# Mutating a nanobody against a DUF2958 domain-containing protein

Target, a DUF2958 domain-containing protein: MQLITDEIRRQLPPLYTTENTSDPVAWVKYFTPDSSWTWYAAEFDGQDTFFGLVQGLEEELGYFSLAELQQARGPSGLPIERDLHFQPTPLSQLRQRIRT

Starting nanobody, numbered sequentially along the chain: DVQLVESGGGLVQPGGSLRLSCAYSGSTYRIFRVDWYRQAPGKERELVAGIAKKLSMFADSTNYADSVKGRFTISRDSAKNTVYLQMNSLKPEDTAVYYCNAVMFRNSGEYDYWGQGTQVTVSS

Computed backbone of the complex, before any changes:
């Protein structure tokens, strides 16, 4: 499946758009169908770089790469998928604060 | 409004090891890269090692100055907002003040923030 479409490019604001926003909105969710990794994108530079919330080994905000998501495979060799039913959601409603 | 605090410097004999820490605080989630630099007396500040976050299933991107490859290792702990520089097989020429530098993009451009430095002395 394509991780990025023309509609998604139009929906995602450019990088840094939410730098002064207390609770940015995630517009797109990517996930591993064979593990527990999730990426919520709030910004996109139109080419490769997202900013958003990532829930993997730990939960953190930061930048992630479209090309890396397209190359990644989970433990069973499955590619990353886009959640087609995801509705735009503020990041505060998606966070799971995991502390070690 | 980002603050960086280096620690872990000190006096060590040649062949010894030290681990430097760079703890960052404040509005840190837009930091995409942290670098270690060093400056010996009378010399220019030089890049030692750098790490860029990979928030994917791939390992973080790292790079090293040729003079430290194989001896120094940069790593990060995202839960602690800390970057480490493990320095092994230390030599007298590694004597310097070590600085961490965090790089952040803002809408107005690229900004970097510096710590105050930590002294590393390798004495024969």
């Amino acid at each position: 499946m394509q991780l990025i479409t023309d509609e998604i490019r139009r929906q995602l604001p450019p990088l840094y758009t939410t730098e002064n926003t207390s609770d940015p909105v995630a517009w797109v969710k990517y996930f591993t169908p064979d593990s527990s990794w999730t990426w919520y994108a709030a910004e996109f530079d139109g080419q490769d770089t997202f900013f958003g919330l990532v829930q993997g080994l730990e939960e953190e905000l930061g930048y992630f790469s479209l090309a890396e998501l397209q190359q990644a495979r989970g433990p069973s060799g499955l590619p990353i998928e886009r959640d087609l039913h995801f509705q735009p959601t503020p990041l505060s409603q998606l966070r799971q604060r995991i502390r070690t | 409004d980002v603050q960086l605090v280096e620690s872990g410097g000190g006096l060590v004999q040649p062949g010894g090891s030290l681990r430097l820490s760079c703890a960052y605080s404040g509005s840190t989630y837009r930091i995409f890269r942290v670098d270690w630099y060093r400056q010996a007396p009378g010399k220019e500040r030089e890049l030692v090692a750098g790490i860029a976050k990979k928030l994917s299933m791939f390992a973080d991107s790292t790079n090293y100055a040729d003079s430290v490859k194989g001896r120094f290792t940069i790593s990060r702990d995202s839960a602690k907002n800390t970057v480490y520089l493990q320095m092994n097989s230390l030599k007298p020429e590694d004597t310097a003040v070590y600085y961490c530098n965090a790089v952040m993009f803002r809408n107005s451009g690229e900004y970097d923030y510096w710590g105050q430095g930590t002294q590393v002395t390798v004495s024969s």

All structures and binding outcomes here are computed predictions, not experimental measurements.

## Step 1: S56Q

The binder's S56, in CDR2, hydrogen-bonded to the target's E68. Basically, S56Q pushed predicted binding sharply downward and was dropped. The variant had no reliable docking arrangement. Glutamine can hydrogen-bond too, so its extra length may have been the trouble.

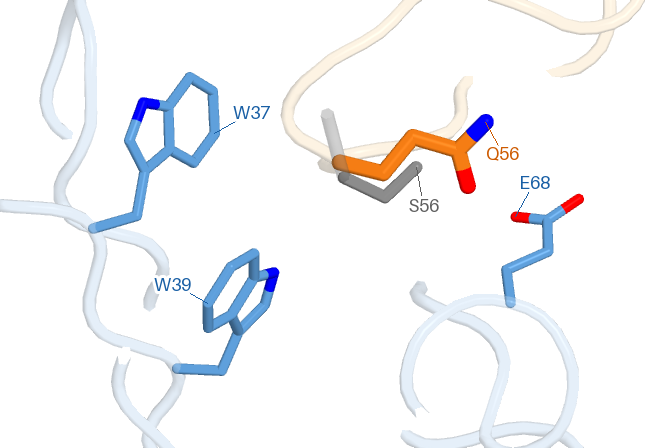
S56Q beside target W37, W39 and E68, with the old side chain gray, the new one orange and target residues blue. Throughout, dashed lines are the polar contacts of just the one model drawn; a bond that most other predictions lack is treated as absent in the text.

## Step 2: L55R+F58Y

In CDR2, L55 lay against target V54, E60, G62 and Y63 and made a backbone hydrogen bond to W39, while F58 rested on target E68 and Q71. The L55R+F58Y form was predicted to grip the target far less tightly and was discarded. Its placement was uncertain. Both mutations added polarity to hydrophobic contact residues, but neither can be blamed individually.

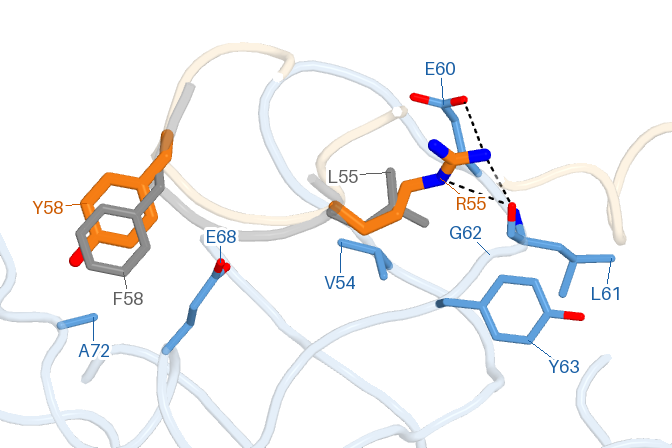
L55R+F58Y with target V54, E60, Y63 and E68.

## Step 3: R30S

R30, in CDR1, formed a salt bridge with target E43, hydrogen-bonded to T18 and leaned on E19 and F51. Against the best design so far, still the starting sequence, R30S ranked lower for predicted binding. No dependable binding geometry emerged. Serine presumably lacked the reach and charge to replace arginine.

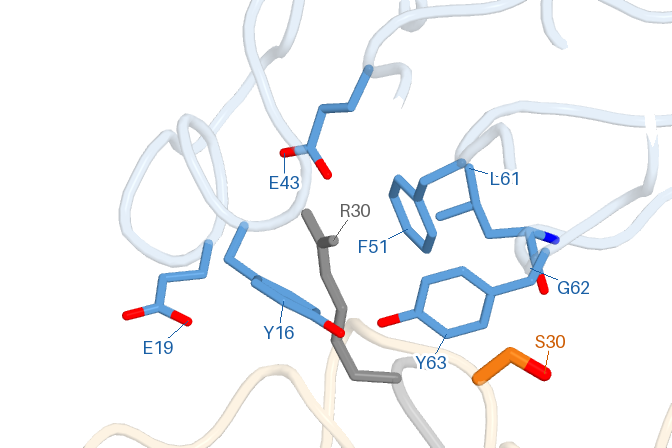
R30S laid onto the earlier design's pose, near target E19, E43 and F51.

## Step 4: R30N

Here asparagine replaced the arginine that engaged target T18, E19, E43 and F51. With R30N, binding was expected to be poorer. N30 touched target Y63 but kept none of those partners, suggesting that a short, neutral amide could not span the site.

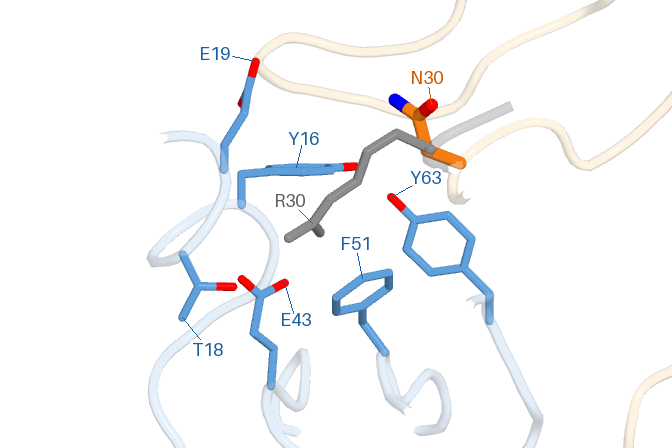
R30N among target T18, E19, E43, F51 and Y63.

## Step 5: R30L

Leucine took the place of R30, the salt-bridge partner of target E43. Basically, R30L drove predicted binding steeply down, and the complex could not be modelled with confidence. A purely hydrophobic side chain probably suited the nearby glutamates badly. R30 stayed.

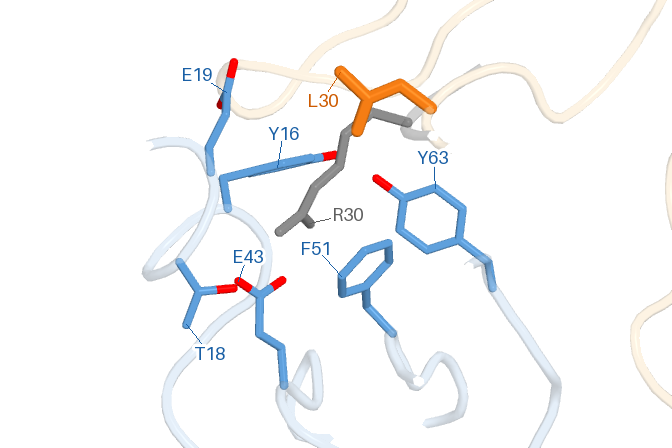
R30L near target T18, E19, E43 and F51.

## Step 6: N107Y

N107, in CDR3, sat against target Y16 and made a backbone hydrogen bond to E19. The N107Y form was predicted to hold the target about as tightly and was not kept. Both contacts survived, as fits a bond that relies on the main chain, and the ring apparently added little.

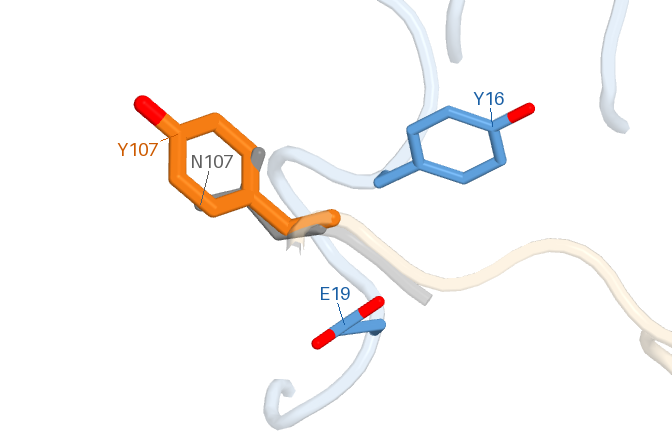
N107Y with target Y16 and E19.

## Step 7: R106K

R106, also in CDR3, only grazed target Y16 and E19. Compared with the best design so far, R106K ranked about equally for predicted binding, so R106 remained. Lysine made the same glancing contacts, and framework S78 newly touched target E60. Swapping positive side chains at such a peripheral spot probably changed little.

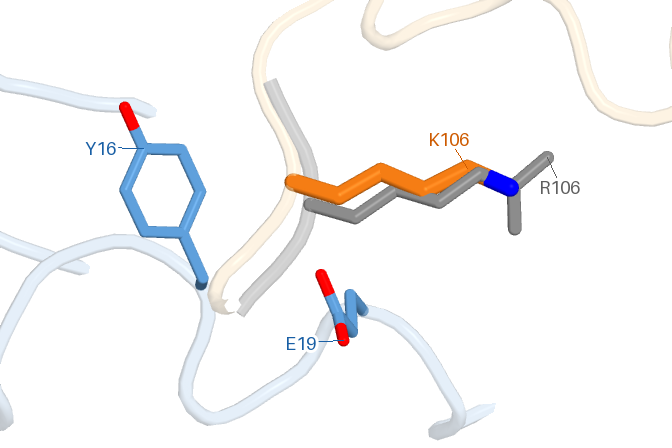
R106K beside target Y16 and E19.

## Step 8: K53S

K53, in CDR2, made only light contact with target E60 and L61. Modelling indicated that K53S would bind more poorly, and it was set aside. The variant had no trustworthy docked position. Such faint contacts hardly explain that, though losing a positive charge near the acidic E60 might.

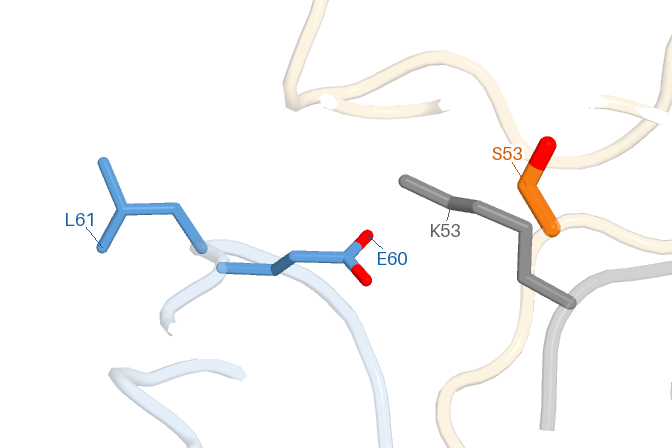
K53S near target E60 and L61.

## Step 9: N107K

Lysine replaced N107, which touched target Y16 and bonded through its backbone to E19. Basically, N107K moved predicted binding upward, giving a new best design so far. The contacts were unchanged. Since neutral tyrosine had made no difference, general attraction between lysine and the acidic surface around target E19 is a plausible reason, although no salt bridge appeared.

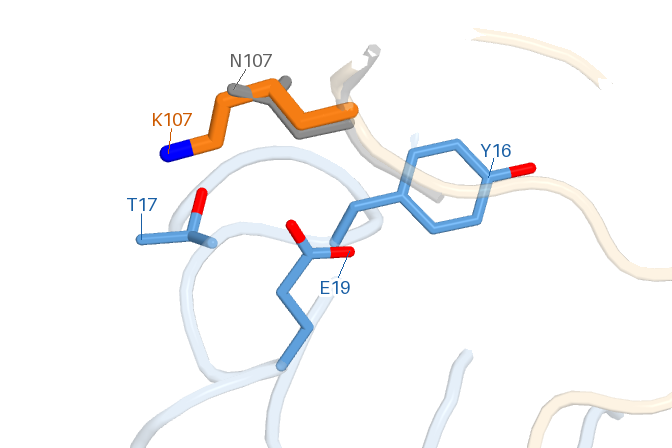
N107K with target Y16, T17 and E19.

## Step 10: S56N

On the N107K background, asparagine replaced S56, the hydrogen-bond partner of target E68. The S56N form had a weaker predicted grip and was dropped. N56 kept that bond and binder F32 gained contact with target Y63, but binder K53 lost a salt bridge to target E60 that was present on this background. As with glutamine, extra bulk may have disturbed the loop.

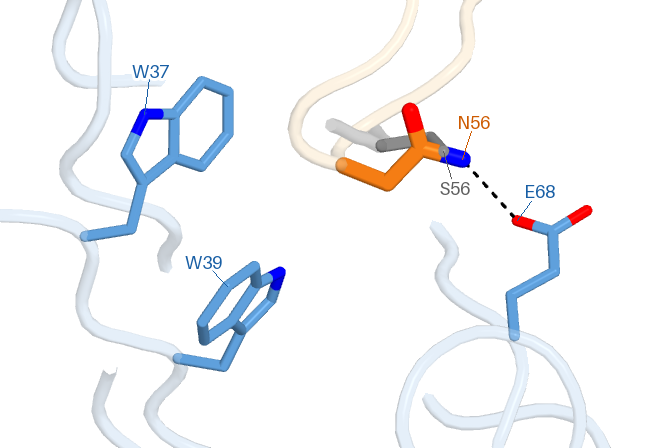
S56N beside target W37, W39 and E68.

## Step 11: Y29A

Y29, in CDR1, rested on target F51 and L61. Set against the best design so far, Y29A ranked higher for predicted binding and was carried forward with N107K. Alanine reached the same hydrophobic residues, so the ring was evidently unnecessary. It may have crowded the site, though the contacts alone do not show why removing it helped.

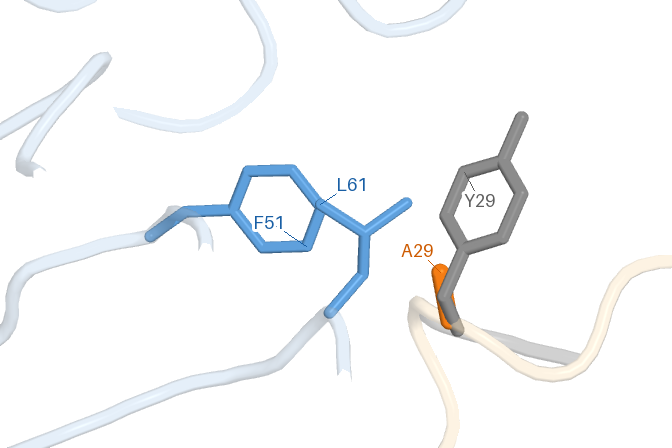
Y29A against target F51 and L61.

## Step 12: S56G+F105R

S56 hydrogen-bonded to target E68, and F105, in CDR3, lay against target Y16. With S56G+F105R, binding was expected to be better, and both mutations joined the best design so far.

G56 gave up the E68 bond and merely brushed target W37, W39 and V54. R105 kept Y16 and added both contact and a backbone hydrogen bond with target Y63. Elsewhere, binder R30 reached Y63, and binder F58 traded target Q71 for W39 and L69. Binder L55 lost a main-chain hydrogen bond to Y63, and M57 left target T32. The loops seem to have resettled, and this step alone could not divide the credit.

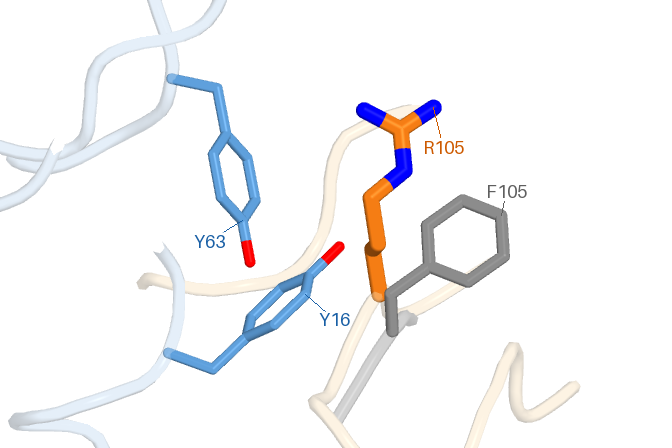
F105R with target Y16 and Y63.

## Step 13: A29S

The binder's A29 touched target F51 and L61. Basically, A29S left predicted binding about where it was, so alanine stayed. Serine kept both contacts, suggesting that small size mattered more here than strict hydrophobicity.

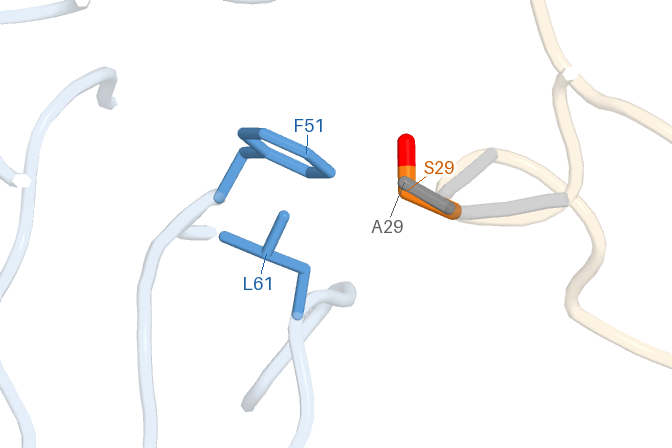
A29S beside target F51 and L61.

## Step 14: V34M

V34, in CDR1, had no consistent contact with the target. The V34M form was predicted to grip roughly as tightly and was not adopted. Methionine did not engage the target either, which likely explains the tie.

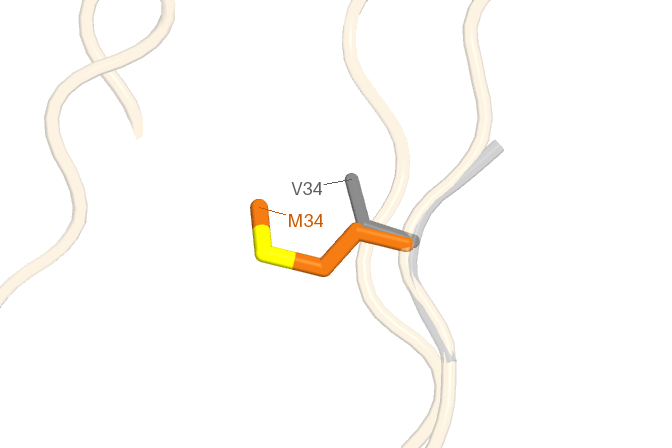
V34M, with no target residue close enough to draw.

## Step 15: A52V

A52, in CDR2, likewise had no lasting partner on the target. Next to the best design so far, A52V ranked about level for predicted binding, and alanine was retained. Valine also stayed off the interface, where its added bulk seemed tolerable.

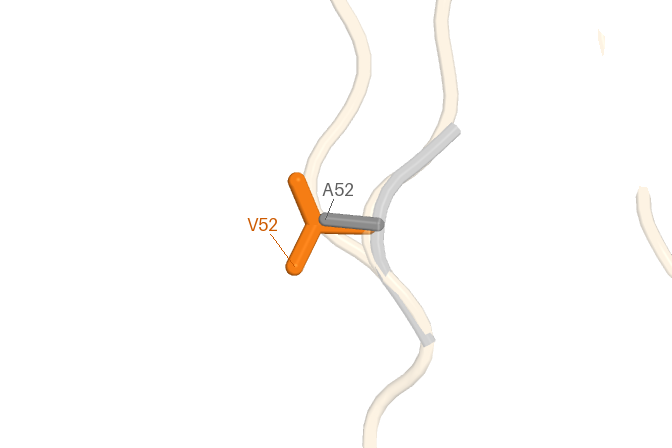
A52V, with no target residue near enough to show.

## Step 16: L55E

By now, the binder's L55 nestled against target V54, E60, L61 and G62. With L55E, binding was expected to be poorer, so leucine stayed. E55 made a backbone hydrogen bond to target W39 but lost L61 and put a negative charge beside E60. Binder K53 also lost its hydrogen bond to the L61 backbone, and binder R105 no longer lay against target Y63. Repulsion and weaker hydrophobic packing probably both contributed.

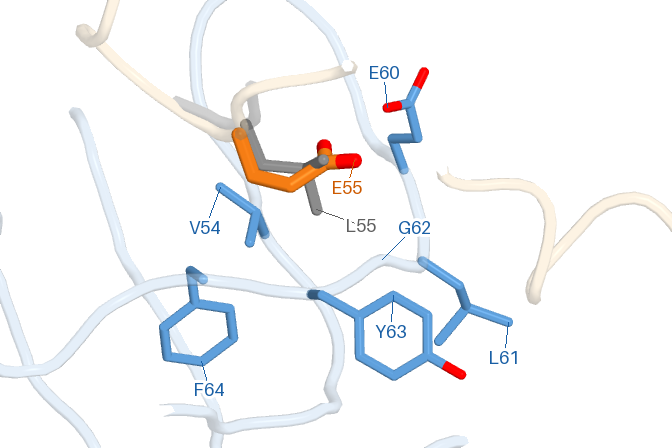
L55E among target V54, E60, L61 and G62.

## Step 17: L55V

Valine replaced the leucine lying against target V54, E60, L61 and G62. Basically, L55V sent predicted binding downward and was dropped too. V55 exchanged target L61 for F64, while binder K53 gained packing against target E60. Hydrophobicity alone seemed insufficient: leucine's length and shape probably fitted better.

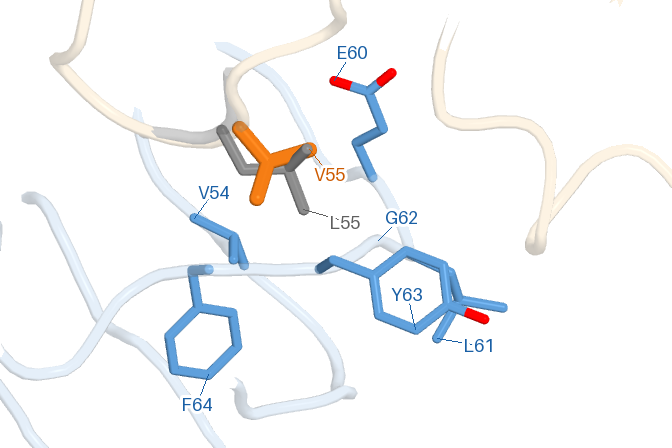
L55V with target V54, E60, L61, G62 and F64.

## Step 18: R105F

This reversion kept G56 but removed R105, which touched target Y16 and Y63 and made a backbone hydrogen bond to Y63. The R105F form was predicted to hold the target less tightly, so arginine remained. Phenylalanine contacted only Y16. Arginine therefore contributed in its own right, probably by engaging both tyrosines, while the effect of S56G alone on the earlier design stayed untested.

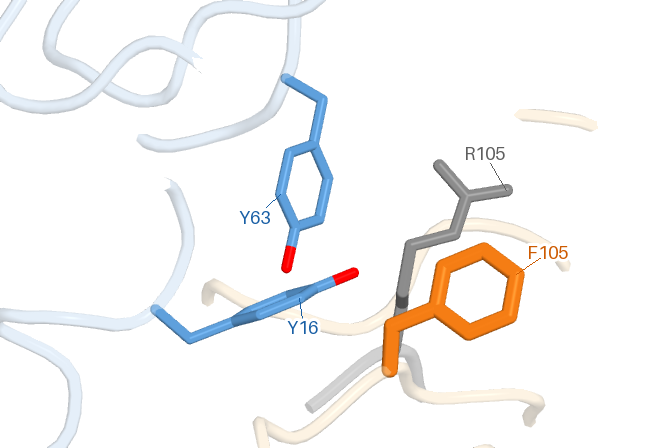
R105F beside target Y16 and Y63.

## The resulting design

The best design overall carried Y29A+S56G+F105R+N107K. It ranked far above the starting nanobody for predicted binding, with a confidently modelled interface.

Final sequence: DVQLVESGGGLVQPGGSLRLSCAYSGSTARIFRVDWYRQAPGKERELVAGIAKKLGMFADSTNYADSVKGRFTISRDSAKNTVYLQMNSLKPEDTAVYYCNAVMRRKSGEYDYWGQGTQVTVSS

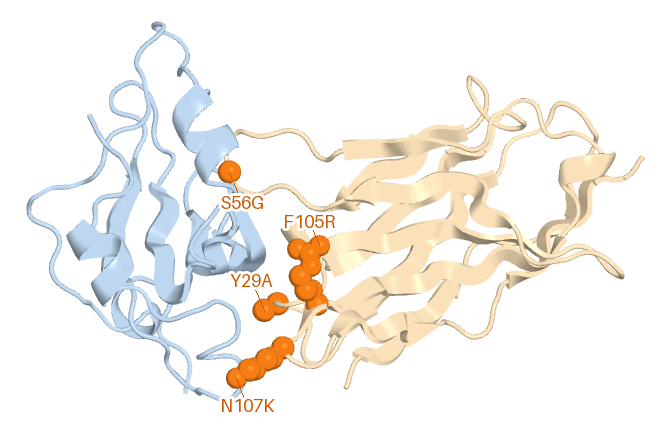
The whole final complex, with the target pale blue, the binder pale orange and side chains that differ from the start as orange spheres.

## What this target wants from a binder

The predictions favored positive side chains facing the target's glutamates. Binder R30 paired with E43, and none of its replacements matched it. K53 paired with E60, and K107 sat near E19. The untested K54 and framework R76 formed salt bridges with target E68 and E60, respectively, while framework S78 hydrogen-bonded to target E58.

For packing, the models preferred leucine at binder position 55, against target V54 and L61, and arginine at 105, against Y16 and Y63. Binder M57 and F58 covered the patch around target W39, though neither was varied alone. Small residues suited position 29, beside target F51 and L61, and apparently position 56, where glycine or serine sat in the leading designs.

The predictions argued against removing the charge at binder positions 30 or 53, putting an amide side chain at 56, making 55 acidic or shorter, and restoring the aromatic rings at 29 or 105. The conservative mutations tried at 34, 52 and 106 offered no clear predicted gain.